Editing a minibinder against the twitching motility protein PilT

Target, PilT from Pseudomonadota (possibly a single domain): MSVVVMDASALLALLLKEPGAALVRSHLDDAAMTTVNLAEVVSYYAKQGLPRLSIEALLKPFPIEIIPVDIDLSYDAGMLRPLTLAGGLSLGDRCCLALARRMNRPALTGERRWPEIAEAAGVRVELIR

Starting binder: KKRRRRRAEIDILIFAADVVQEAIERNTPDYREIISEVAAVIRDMFKNGDSDEAMRELERLRRKVRR

The two are predicted to dock like this:
Amino acid sequence: MSVVVMDASALLALLLKEPGAALVRSHLDDAAMTTVNLAEVVSYYAKQGLPRLSIEALLKPFPIEIIPVDIDLSYDAGMLRPLTLAGGLSLGDRCCLALARRMNRPALTGERRWPEIAEAAGVRVELIR
Amino acid sequence: KKRRRRRAEIDILIFAADVVQEAIERNTPDYREIISEVAAVIRDMFKNGDSDEAMRELERLRRKVRR
């Protein structure tokens, strides 16, 4: 019922104390995230020079259900491109929306352009800020 | 209880992320060591369940970062 599908911007807002962090925290017990969106968060820390084991220690204990992008989800994310073309959504964004649509749950994001685009894809969006 | 402990652990993880971020932003001379120590504190907390000790250690590391 309360599960939300987070993108990288939502999780980073929590980790970096950006506006919306408190709302993200309120969802943590009921959150899912794709492996592609996880990779985006990992990339942020890797660019700062953090070793993998430190990044794992920081991220893995969070109670976020990490969902692999399987073959079907890959096609679903790819099929979203025509509906999201004008918005410039990345592959990671489309993976997040595809998972949210599969689960019939809201997407949680800090990206203000998503609500209009996600409506065309049949996905409810909750903005963190 | 179990839900209360989980909330405390989540808050400690968020605090740990803040210490890491501050070390990065300040370009702390030993930030790699600080990050490794933060990682160890997190692992120890989940191994032994001592969130009070974890918080004390993270506060010590934050003071080290702010020097």

Every verdict on binding here comes from a prediction, with structures and outcomes alike computed rather than measured.

1. L13M/Q21M/I35V ranks far worse than the starting binder, our initial reference. Binder M13 still lies against target P61 and F62, and V35 against target L50. M21 keeps touching target L16 but cannot replace the glutamine's hydrogen bond to Y44. That loss may matter, although the three edits cannot be judged separately.

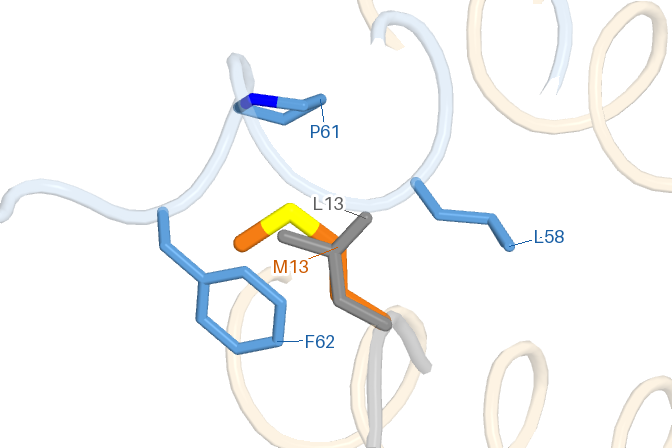
L13M near target L58, P61 and F62, with the old side chain gray, the new one orange and target residues blue. Each close-up shows one of several predicted models, with close polar atoms joined by dashes; the description keeps to bonds found in a majority of the models.

2. R7Q/A17Q/D18M is predicted to be very damaging. Binder Q7 still hydrogen-bonds to target R25, and Q17 adds bonds to target Y45 and the L58 backbone. However, uncharged M18 gives up the salt bridge to target K17, while binder I14 loses target F62 and binder I42 loses target A57 and L58. The new hydrogen bonds apparently do not make up for this.

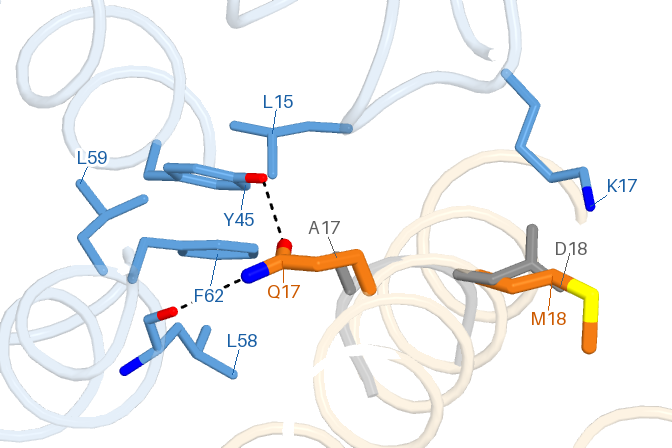
A17Q and D18M with target L15, K17, Y45 and L58.

3. I14F/A16I/A39G ranks far below the reference. The variant cannot be placed reliably, so only the old contacts guide us. Binder I14 nestles against target L14, R25 and F62, where a phenyl ring may be too bulky. Binder A16 merely grazes target L58. Glycine at 39 removes the methyl group beside target S54 and could also loosen the binder's second helix.

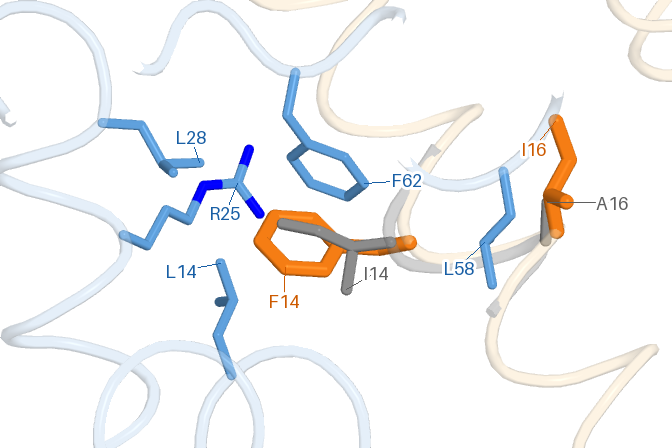
I14F and A16I with target L14, R25, L58 and F62.

4. With R3H/L13I/I42F, the design ranks much worse. Binder position 3 makes no lasting contact either way, and I13 stays on target P61 and F62. Binder I42 rests on target A57 and L58, whereas F42 meets P61 instead. Binder I14, A17 and A39 each lose a contact too, suggesting a disturbed fit along both helices.

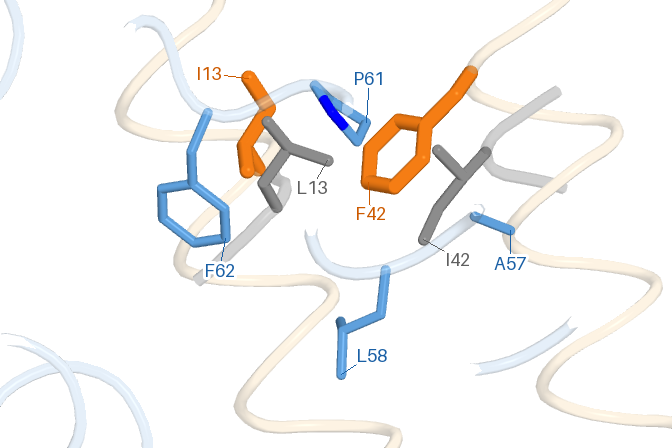
L13I and I42F with target A57, L58, P61 and F62.

5. D11E/L13Q/Y31S is predicted to be tolerated, ranking about level with the reference, and is not kept. Binder E11 preserves the salt bridge to target R25. Q13 still covers target P61 and F62, and its amide adds hydrogen bonds to the backbone of A57 and L58. Binder S31 loses the tyrosine's bond to the target Q48 backbone, but binder R32 picks one up there, perhaps compensating.

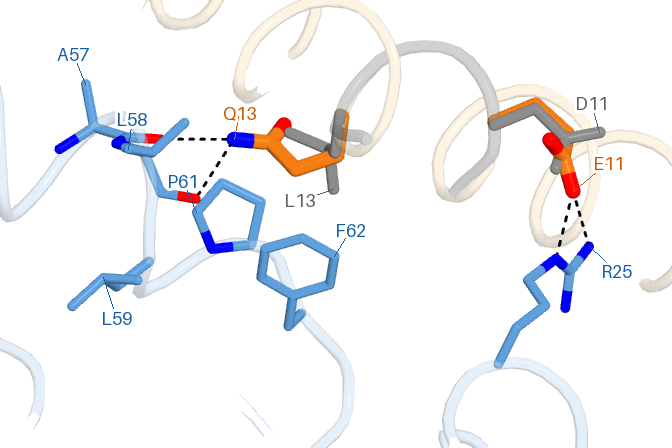
L13Q and D11E with target R25, A57, L58, P61 and F62.

6. L13M/A17S/A39F ranks far worse, and no dependable pose emerges. In the reference, binder A17 sits against target L15 and L58, and binder A39 against target S54. Alanine lets a helix approach its partner closely. A hydroxyl beside two leucines, or a large ring in place of a methyl group, could spoil that fit.

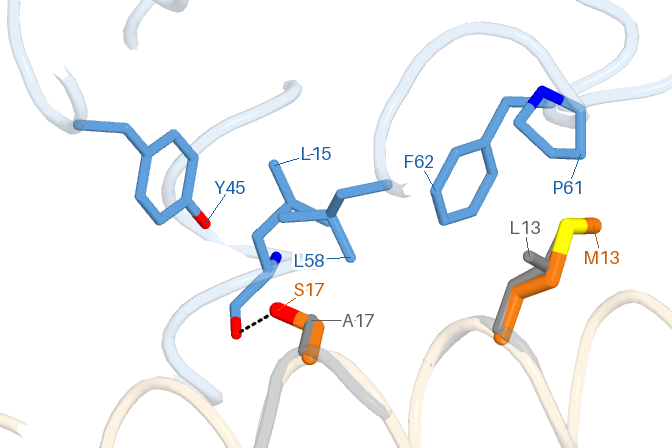
L13M and A17S with target L15, L58, P61 and F62.

7. I10L/L13E/D18S is predicted to be severely damaging, leaving the binder's placement uncertain. L10 reshapes a side chain that lay on target R25 and P63, and S18 removes the charge that paired with target K17. E13 puts a charge where the binder faced nonpolar target P61 and F62. Similarly sized glutamine was tolerated there in round 5, so charge is a likelier problem than size.

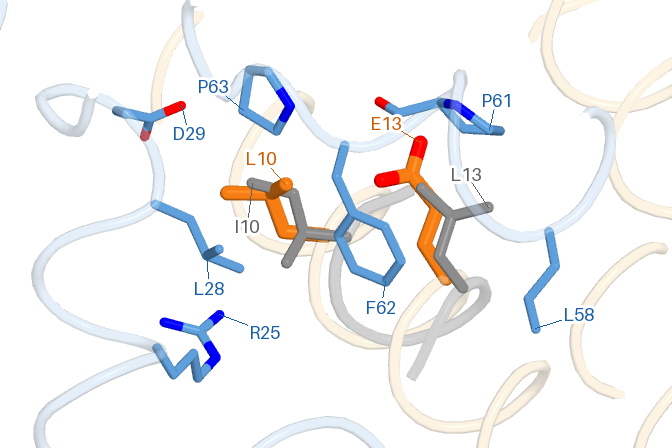
I10L and L13E with target R25, P61, F62 and P63.

8. I10Y/L13Y/I14V ranks much worse than the reference and yields no trustworthy pose. The original binder residues form a hydrophobic patch on the first helix, facing target L14, R25 and the loop from P61 to P63. Two tyrosines may crowd this surface, while the shorter valine may leave a gap.

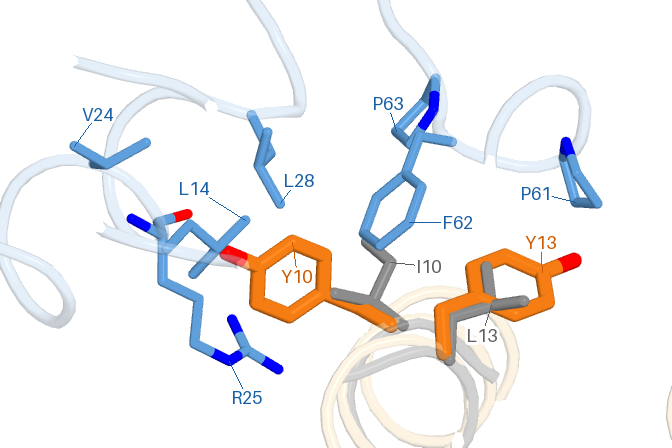
L13Y and I10Y laid onto the reference pose, with target R25, P61, F62 and P63.

9. D18E/I35A/S36A is predicted to be advantageous and becomes the reference. Binder E18 keeps both the packing and the salt bridge with target K17, using a longer side chain. A35 still touches target L50, and position 36 still only brushes target S54. Binder V20 gains contact with target L58 and binder Y31 with target Q48 and L50, while binder I24 leaves L50. Trimming position 35 may let its neighbours settle differently, but no edit is tested alone.

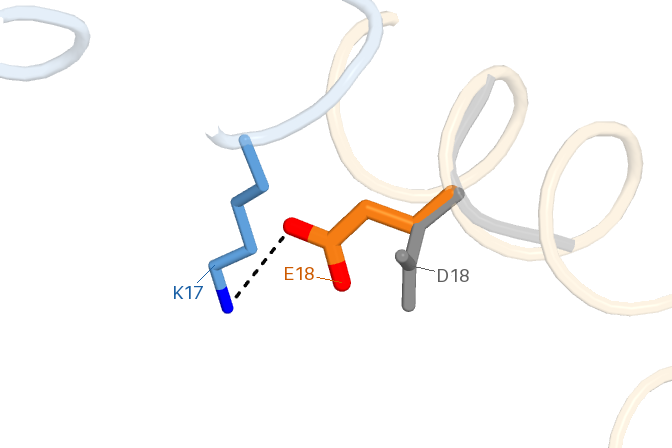
D18E with target K17.

10. I14L/E37I/D44H leaves the ranking about unchanged, so the reference stands. Binder L14 keeps the isoleucine's contacts with target L14 and F62, though not with R25. An aliphatic side chain of the same size thus seems acceptable here. Binder positions 37 and 44 have no stable hold on the target before or after.

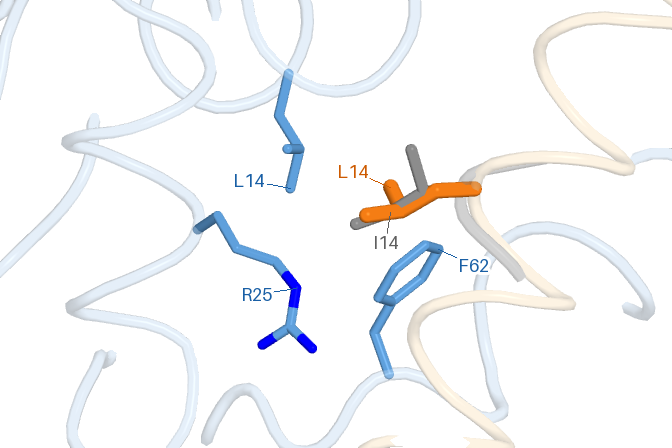
Binder I14L with target L14, R25 and F62.

11. V20I/E33Q/R43I ranks better, and all three edits carry forward. Where binder V20 pressed on target L58, I20 lightly touches Y45, L50 and L58, and binder A17 gains packing against that same L58. Position 33 stays out of the interface. Binder I43 trades the arginine's hydrogen bond to the target L53 backbone for nonpolar contact with A57, which plausibly suits this face of the target helix.

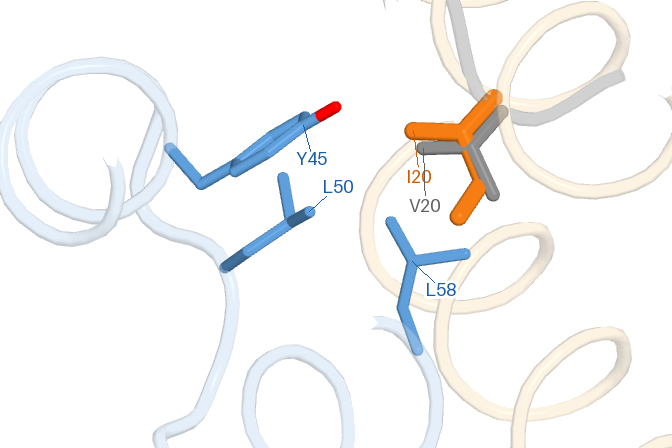
V20I with target Y45, L50 and L58.

12. E9L/I34R/V41D is predicted to be damaging and is dropped. None of these binder positions steadily touches the target in either version, and the small contact shifts elsewhere do not explain the result. One possibility is that replacing two hydrophobic residues with charged ones unsettles the binder's own fold.

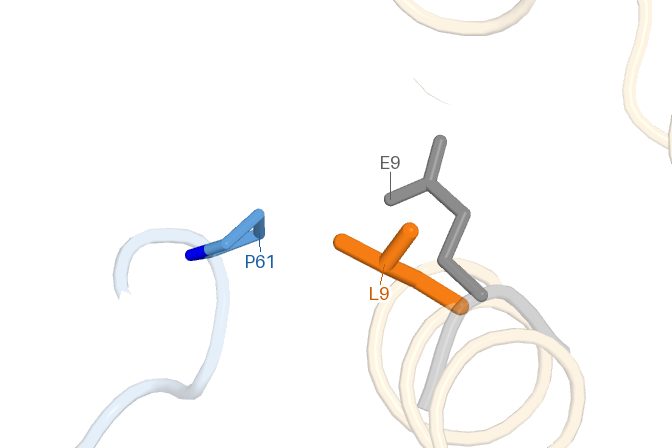
E9L with target P61.

13. I10Q/Y31L/E37I ranks better and takes over as the reference. Binder Q10 exchanges packing on target R25 and P63 for hydrogen bonds to R25 and D29, a natural role for an amide that both accepts and donates. L31 loses the tyrosine's backbone bond but still lies against target Q48 and L50. Binder I20 settles onto target Y45 and L50, and binder R32 moves its bond from the target Q48 backbone to G49. E37I makes no steady contact and also appeared in neutral round 10, so the other two edits are likelier contributors.

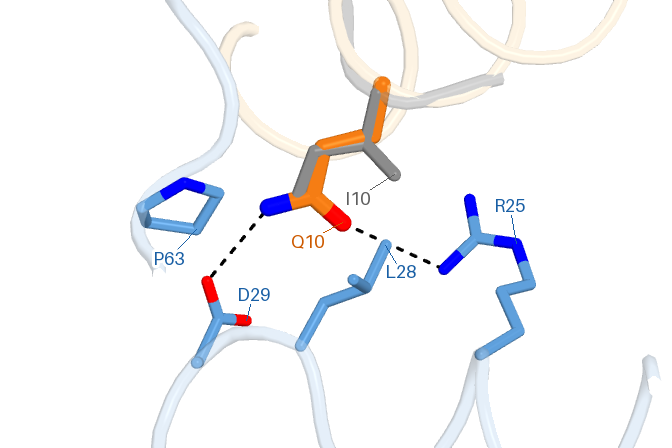
I10Q with target R25, D29 and P63.

14. A17L/Q21I/A36P ranks far worse, with no convincing placement on the target. Leucine may overfill the space that binder A17 occupies beside target L15 and L58. Isoleucine at 21 cannot hydrogen-bond to target Y44 through its side chain, and proline at 36 risks kinking the binder's second helix. Any of these could be responsible.

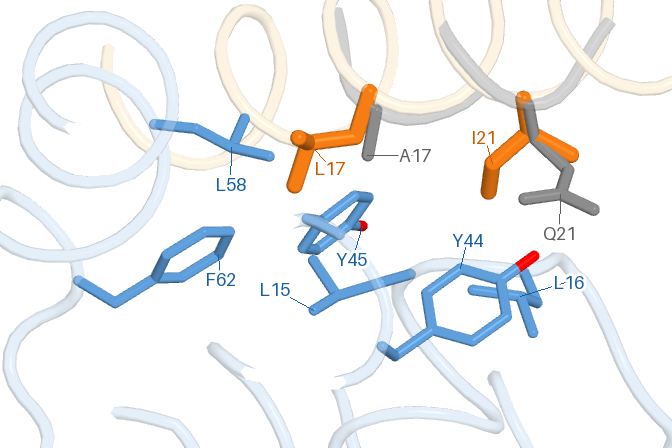
A17L and Q21I laid onto the reference pose, with target L15, L16, Y44 and L58.

15. R7F/L31Q/I42L is predicted to be highly damaging, and the pose is unresolved. In the reference, binder R7 makes a backbone hydrogen bond with target R25, L31 covers target Q48 and L50, and I42 meets target A57 and L58. The edits remove a charge, make a hydrophobic contact polar and shift a side-chain branch. Serine was tolerated at 31 in an earlier background, which tentatively points toward positions 7 and 42.

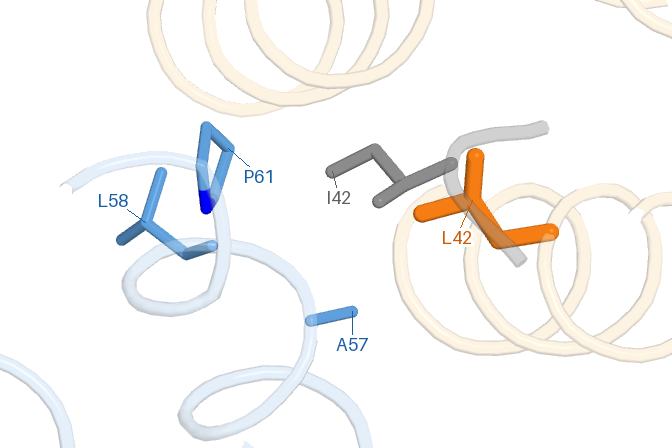
I42L with target A57, L58 and P61.

16. R4E/F46G/S51F is predicted to be tolerated, with no clear gain, and is not adopted. Binder positions 4 and 51 form no persistent target contact. G46 gives up the ring's packing on target P61, and binder I14 loses target R25, suggesting that neither contact is essential.

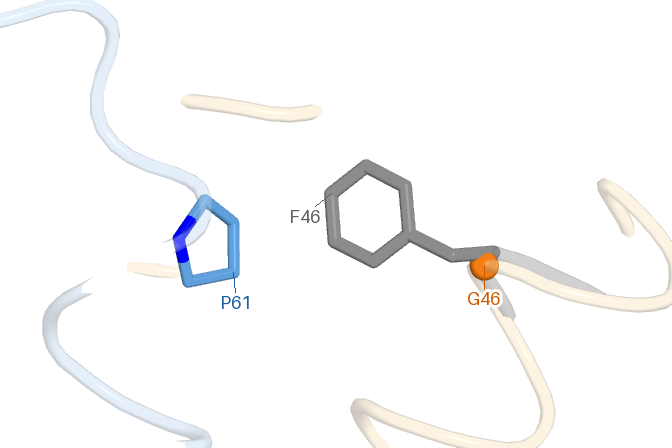
F46G with target P61.

The best design overall is that of round 13, which ranks far better than the start and has a confidently predicted interface. It carries I10Q/D18E/V20I/Y31L/E33Q/I35A/S36A/E37I/R43I.

Final binder: KKRRRRRAEQDILIFAAEVIQEAIERNTPDLRQIAAIVAAVIIDMFKNGDSDEAMRELERLRRKVRR

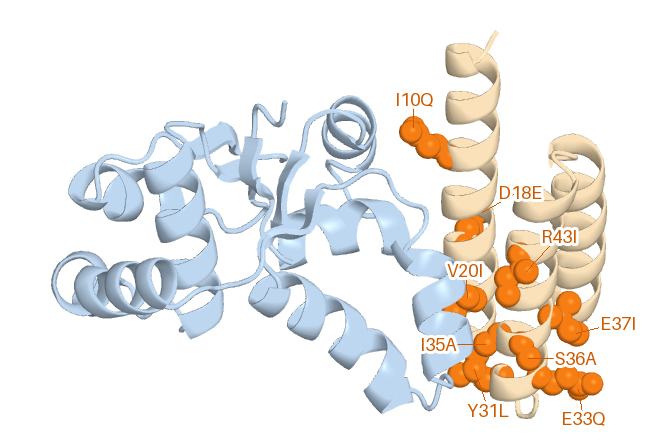
The final complex, with the target pale blue, the binder pale orange and side chains that differ from the start as orange spheres.

Against PilT, the predictions favor two helices presenting modestly sized hydrophobic side chains, bordered by matched polar groups. Since edits always came in groups, each preference is an inference. At the centre, the favored binder has isoleucine or leucine at 14 against target L14 and F62, alanine at 17 against target L15 and L58, and isoleucine at 42 against target A57 and L58. Leucine or glutamine at 13 covers target P61 and F62. Binder I20, L31 and A35 gather around target L50, while binder A39 and I43 meet target S54 and A57.

Around this patch, the predictions favor acidic residues at binder 11 and 18 for target R25 and K17, glutamine at 10 for target R25 and D29, glutamine at 21 for target Y44, and keeping binder R7. They disfavor designs with aromatic rings at binder 10, 13, 14, 39 or 42, replacement of A17, or loss of the polar partners at 18 and 21. Changes that threaten the binder's helices or fold also look best avoided, even away from the interface.